Designing a minibinder against a Caldimonas brevitalea DUF2383 protein

The target is a DUF2383 domain-containing protein from Caldimonas brevitalea, possibly just one domain of it.

Target sequence: MQLNQVRERFEQIELCIDDAALACRSSGYAPQEVKEYVGELDRRSDQLKHAMQQAQDPATIREYLDSLDQVGERVMEACRNARHVDPQLRTAIQEARLEIAALKRALH

Starting binder, 69 residues: PEEEEFAELDALQELAERQFETFQRQFPPIEDEGLYEAVLRPFRDAFRAVRERRRELEARAERRRRRRD

The predicted pose of the binder on its target:
Amino acid sequence: MQLNQVRERFEQIELCIDDAALACRSSGYAPQEVKEYVGELDRRSDQLKHAMQQAQDPATIREYLDSLDQVGERVMEACRNARHVDPQLRTAIQEARLEIAALKRALH
Amino acid sequence: PEEEEFAELDALQELAERQFETFQRQFPPIEDEGLYEAVLRPFRDAFRAVRERRRELEARAERRRRRRD
């Protein structure tokens, strides 16, 4: 029951991260720092997916979510420091971070 | 043709981002999941709506560019 809600929220997080990666590739002008952190975000999302498929305990899943959120914050900082960053990337990351926060609280 | 719509959307996006940052700074962490969700839902809805609208505008602008060719 709660696991189904967790899986649904994670799927939403994945969609937001996929949108961010697509925006990053399509931009052509994304700063290298932004590209690196978006790539790290994607990689850590894959790690979380694997952990969830292995039915890891909630504390372990929260650690992966914390890790994901830390990279998301770095993406937002890099975007604020850059002059021209794709607005689709910014909103995708902001929504992903909100979904991560909601999932972390659901796993309390 | 879509430039004014993009500018309006950018302004709405920046407003939502600033309001969310201000909220996060001024309010302590909310421990109740239901209350937390209800308080943050407007921000989540705003970010999602902005992204969907921008996607629509980009698609419309892309179609216009292709017709020019």

The site is mostly helical. It includes the target's R9 and D19 and a stretch from P87 to A106, where charged side chains mix with nonpolar ones such as L98, A101 and A102. All structures and effects on binding here are computed predictions, not measurements. Each variant makes one substitution in the reference, the best binder so far.

1. What would you expect from E37->L? Result: Expect roughly unchanged binding. In its second helix, the binder's E37 forms a salt bridge with the target's R9, which leucine only grazes. Binder R44 gains contact with target E95, while binder E33 loses contact with target R105. The bridge appears dispensable, and the reference stays.

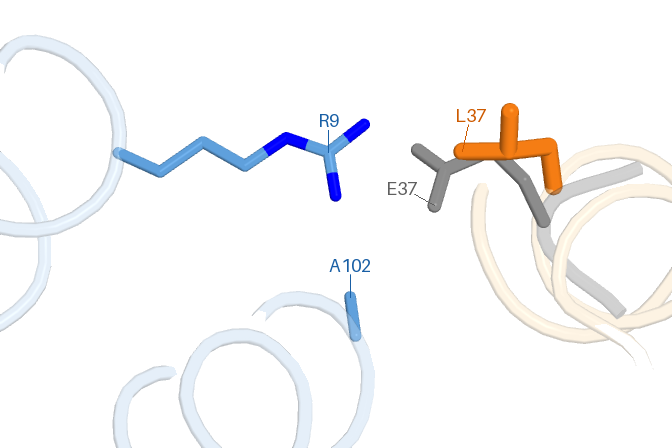
E37->L near target R9 and A102, with the old side chain gray, the new one orange and target residues blue. These views use one predicted model apiece and draw its polar contacts as dashes; the text counts only contacts that most of the models share.

2. Would you keep the Y36->F variant or drop it? Result: Keep it; predicted binding improves. The second-helix tyrosine lies against the target's A101, A102 and R105. Phenylalanine retains A101 and R105, and binder R44 now reaches target L98. A ring without a hydroxyl may better suit the alanine methyl groups and the arginine's hydrocarbon stem. This variant becomes the reference.

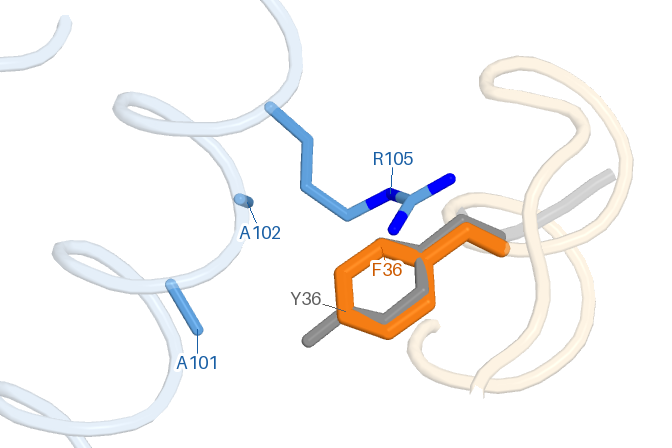
Y36->F with target A101, A102 and R105.

3. Which binds more tightly, the F47->H variant or the reference? Result: The reference, by a wide predicted margin. F47, in the binder's second helix, rests on target Q94, E95 and L98. With histidine, the complex cannot be modelled reliably. A smaller, more polar ring probably covers L98 and the neighboring side-chain stems poorly.

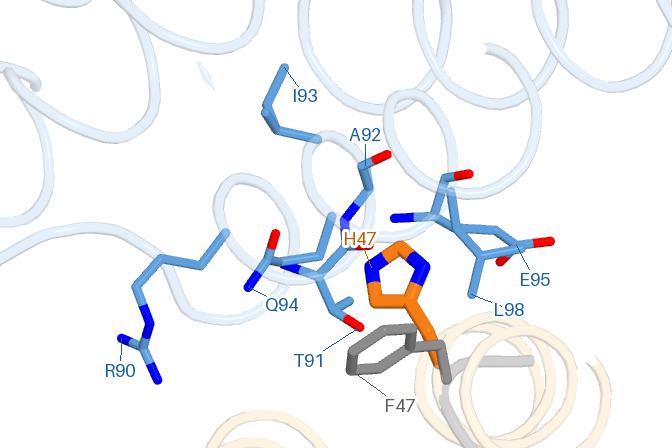
F47->H overlaid on the reference pose, with target residues including Q94, E95 and L98.

4. Is R51->E something I'd regret ordering? Result: Probably; predicted binding gets much worse. One helical turn beyond F47, the binder's R51 bridges target D19 and E95 and touches T91 and A92. The variant has no dependable bound structure. Glutamate would put a negative charge between two acids, likely turning attraction into repulsion.

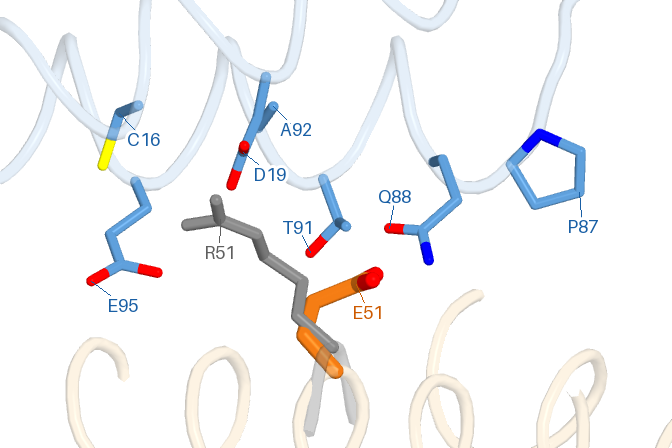
R51->E overlaid on the reference pose, with target residues including D19, T91, A92 and E95.

5. What happens to binding in the R54->H variant? Result: It is predicted to go down. Farther along the same helix, the binder's R54 lies against target P87 and Q88 without a salt bridge. Histidine leaves the binding arrangement uncertain, perhaps because its short, stiff side chain cannot follow this surface as arginine does.

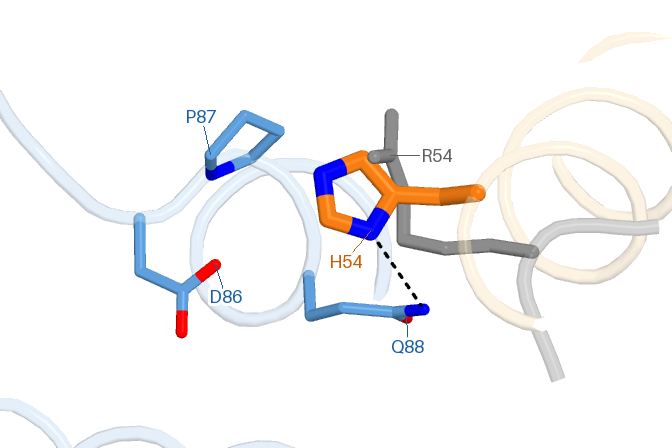
R54->H with target D86, P87 and Q88.

6. What would you expect if R55->E were applied? Result: Expect much weaker binding. Like its helix neighbor R51, the binder's R55 pairs with target D19. Reversing its charge yields no convincing complex, which again suggests that D19 favors positive partners.

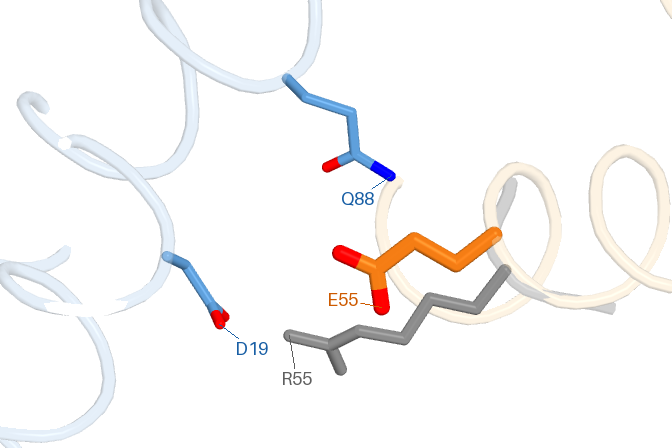
R55->E overlaid on the reference pose, with target D19 and Q88.

7. Should E33->W be kept or dropped? Result: Either way; predicted binding hardly shifts. Early in the second helix, the binder's E33 touches target A106. Tryptophan also reaches M1, R9 and R105, and hydrogen bonds to the backbone of A102. These extra contacts bring no evident gain, so the reference keeps E33.

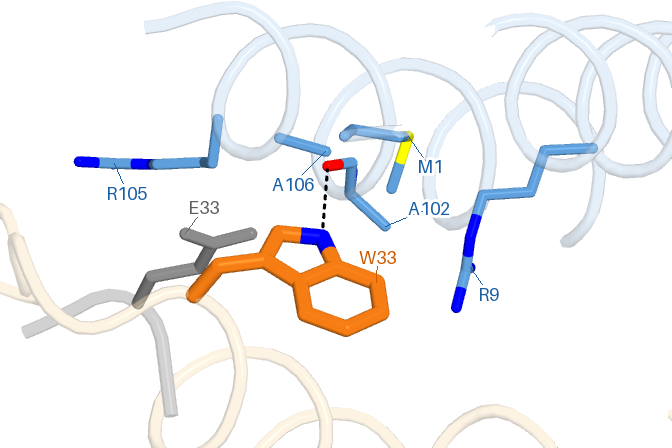
E33->W with target M1, R9, A102, R105 and A106.

8. Compare the E21->G variant with the reference: which binds more tightly? Result: Neither; the predictions look equivalent. In the binder's first helix, E21 only brushes target R80, and glycine makes no lasting contact. Binder R51 gains a hydrogen bond to the backbone of target T91. E21 seems peripheral, and the reference stands.

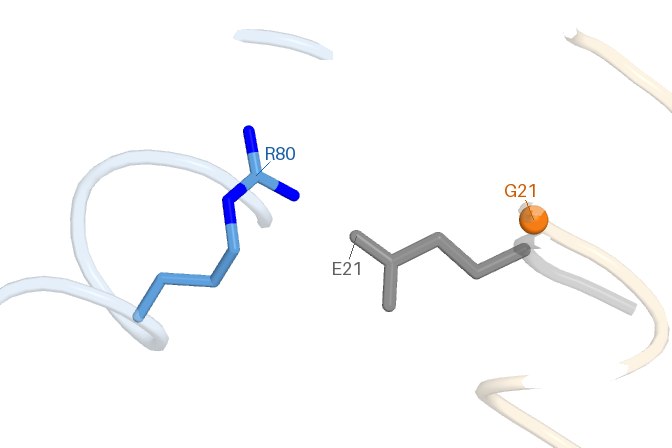
E21->G near target R80.

9. Would I regret ordering E17->Y? Result: Probably; predicted binding gets worse. The binder's first-helix E17 forms a salt bridge with target R90. Tyrosine instead lies on Q94 and hydrogen bonds to R97. Binder Q13 trades its hydrogen bond to the target's P87 backbone for one to Q94, and binder R48 loses packing against target E95. The new contacts apparently do not repay the losses.

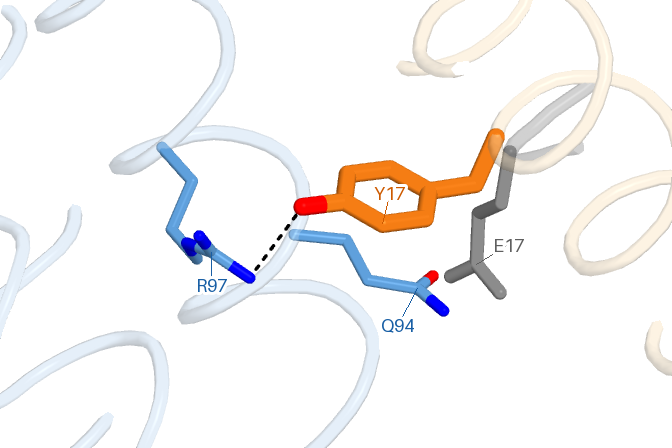
E17->Y with target Q94 and R97, the old binder overlaid on the new pose.

10. What happens to binding with E37->R? Result: It is predicted to fall sharply. The binder's salt bridge partner for target R9 becomes another arginine, and no reliable complex emerges. Since leucine is tolerated here, repulsion or crowding is a likelier cause than the missing bridge.

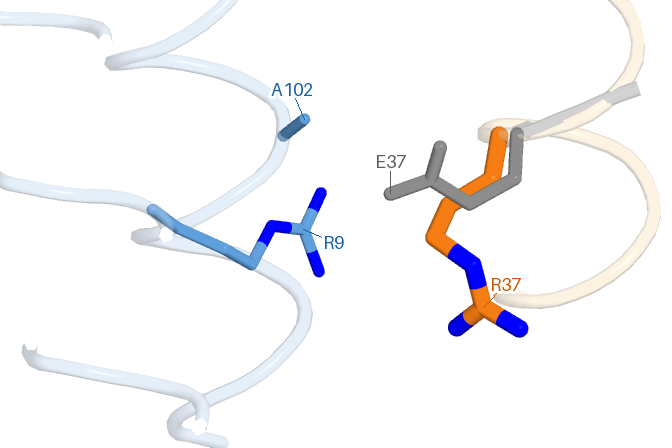
E37->R overlaid on the reference pose, with target R9 and A102.

11. What would you expect from E17->A? Result: Expect weaker binding. Alanine cannot replace the binder's salt bridge to target R90, and the binder's placement becomes uncertain. With both a large and a small neutral residue scoring lower, this charge pair appears to matter.

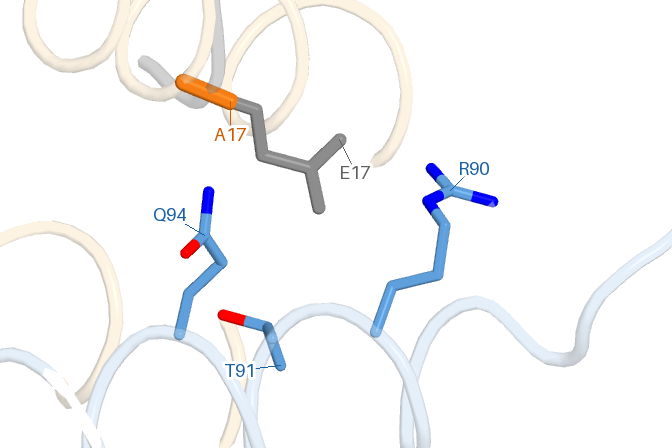
E17->A overlaid on the reference pose, with target R90, T91 and Q94.

12. Would you keep the L40->Y variant or drop it? Result: Keep it; predicted binding improves greatly. In the binder's second helix, L40 touches target L98 and A102, while tyrosine holds only L98. Binder F20 gains contact with target Q94, and binder F47 loses target E95. A broad ring may cover L98 better, though the contacts do not explain so large a gain. The new reference carries F36 and Y40.

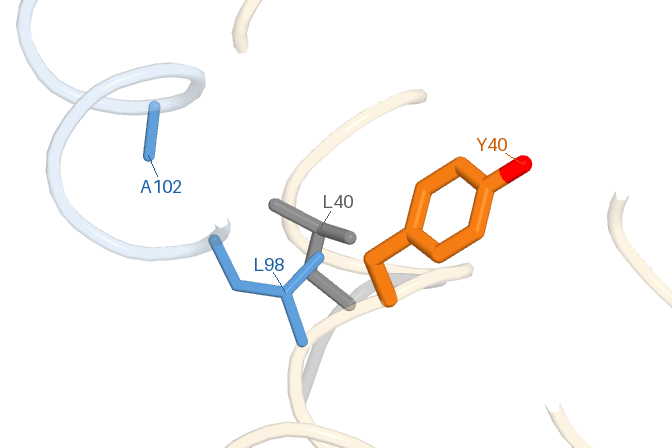
L40->Y with target L98 and A102.

13. Which binds more tightly, the E17->D variant or the reference? Result: The reference is predicted to, by far. Aspartate preserves the binder's negative charge opposite target R90 but is one methylene shorter, and it gives no trustworthy bound structure. The bridge probably needs glutamate's reach as well as its charge.

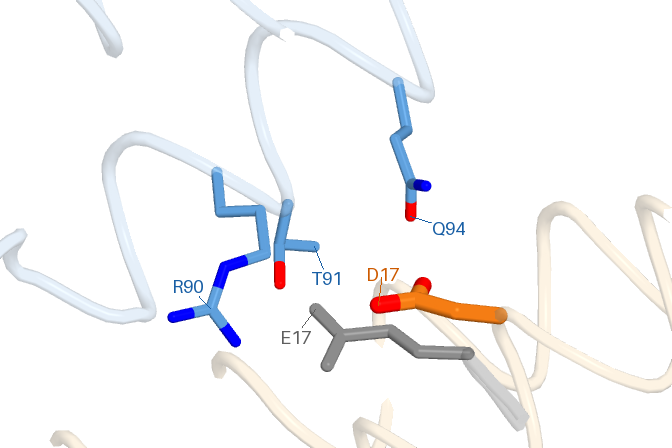
E17->D with target R90, T91 and Q94.

14. Is E37->D an order I'd regret? Result: Not really; predicted binding is about the same. The shorter acid loses the bridge to target R9 and has no steady partner. As with leucine, the binder seems to manage without this pair. The reference keeps E37.

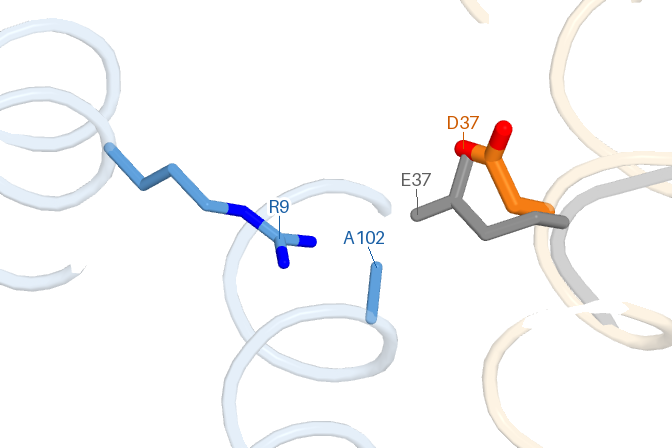
E37->D near target R9 and A102.

15. What happens to binding in the R48->N variant? Result: It drops steeply in the prediction. The binder's second-helix R48 lies against target Q12 and E95 and forms a salt bridge with the latter. Asparagine leaves the complex poorly defined, plausibly because it lacks both the length and the charge to serve this acidic patch.

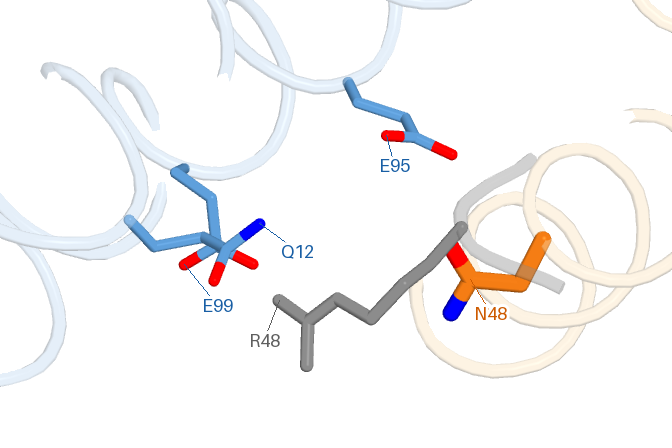
R48->N with target Q12, E95 and E99.

16. What would you expect from Y40->F? Result: Expect much weaker binding. The binder's Y40 rests on target L98, and without its hydroxyl no dependable complex is found. A ring alone therefore seems insufficient. The hydroxyl shows no hydrogen bond to the target, so the contacts leave its role unexplained.

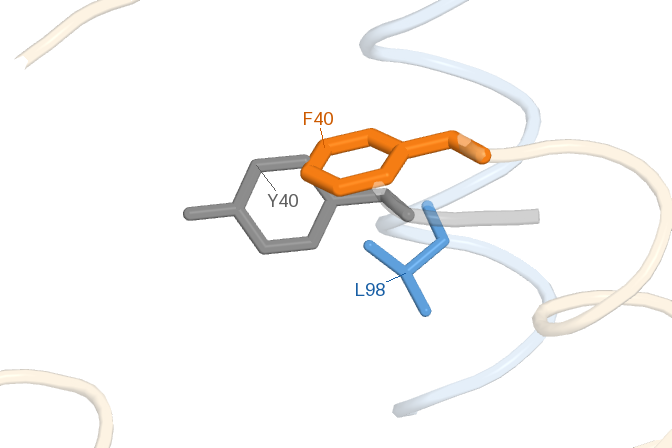
Y40->F overlaid on the reference pose, with target L98.

17. Would you keep or drop D45->E? Result: Either way; predicted binding barely moves. Neither acid at this second-helix position has steady contact with the target, which may explain the indifference. Binder R44 gains contact with target E95, and binder R51 a hydrogen bond to the target's T91 backbone. The reference is unchanged.

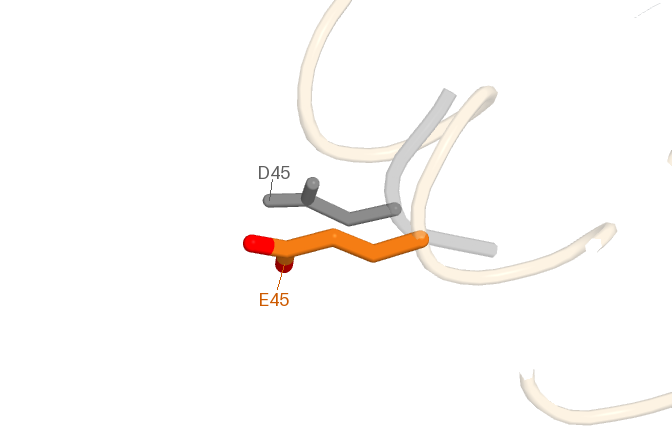
D45->E, with no target residue close enough to be drawn.

18. Compare the F47->Y variant with the reference: which binds more tightly? Result: Neither; they are predicted to be about equal. Tyrosine keeps the contacts with target Q94 and L98 and adds T91. Binder E17 gains a hydrogen bond and packing with target Q94, which binder F20 leaves, and binder R51 gains a backbone hydrogen bond with target Q88. Unlike histidine, tyrosine preserves the six-membered ring, which may be what counts. F47 stays.

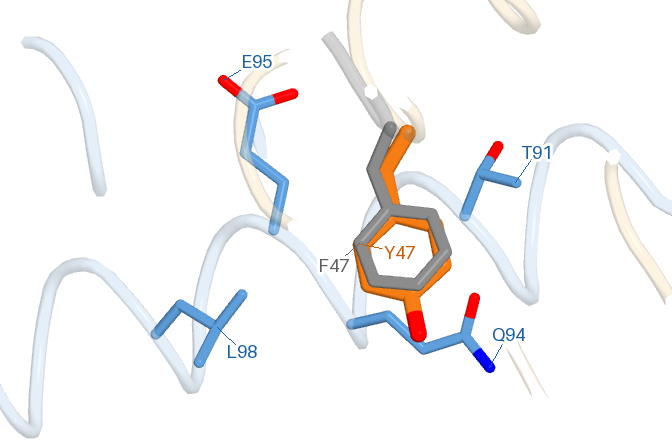
F47->Y with target T91, Q94, E95 and L98.

19. Is F20->L something I'd regret ordering? Result: No, predicted binding improves. From the binder's first helix, F20 presses on target Q94 and L98, which leucine only skims. Binder F47 gains packing on target E95 and a backbone hydrogen bond with T91, although binder R44 comes close to the like-charged target R9. Less bulk may let the second helix settle better. This variant becomes the reference.

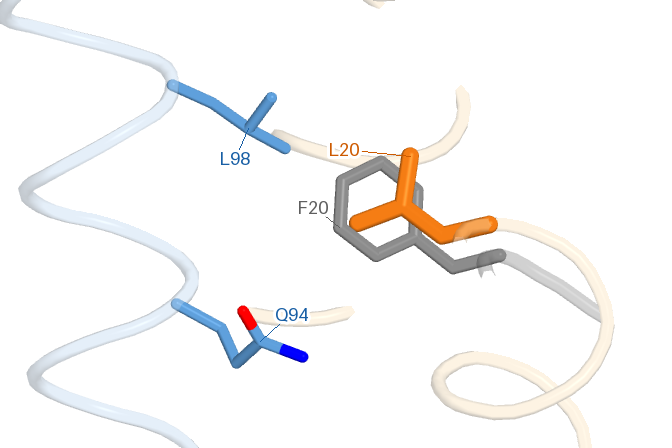
F20->L with target Q94 and L98.

The best design combines Y36->F, L40->Y and F20->L. It has a confidently modelled interface and is predicted to bind far better than the start.

Final sequence: PEEEEFAELDALQELAERQLETFQRQFPPIEDEGLFEAVYRPFRDAFRAVRERRRELEARAERRRRRRD

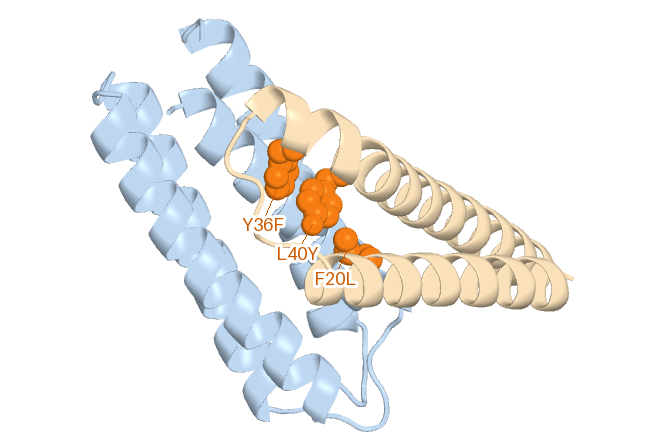
The final complex, with the target pale blue, the binder pale orange and side chains that differ from the start as orange spheres.

The predictions favor a binder whose second helix lays aromatic rings along the target: phenylalanine at 36 over A101, A102 and R105, tyrosine at 40 over L98, and phenylalanine or tyrosine at 47 over Q94 and L98. At binder position 20, leucine does better than phenylalanine.

They also favor arginines at binder positions 48, 51 and 55, facing the target's acidic D19, E95 and E99, and at 54 against P87 and Q88. Binder position 17 prefers a full-length glutamate for target R90. Binder Q13, I30 and R44 contact the target too, but their preferences are untested. Positions 21, 33 and 45 tolerate the changes tried, and 37 accepts leucine or either acid.

On these predictions, avoid acids at binder positions 51 and 55, arginine at 37, histidine at 47 or 54, asparagine at 48, phenylalanine at 40, and tyrosine, alanine or aspartate at 17.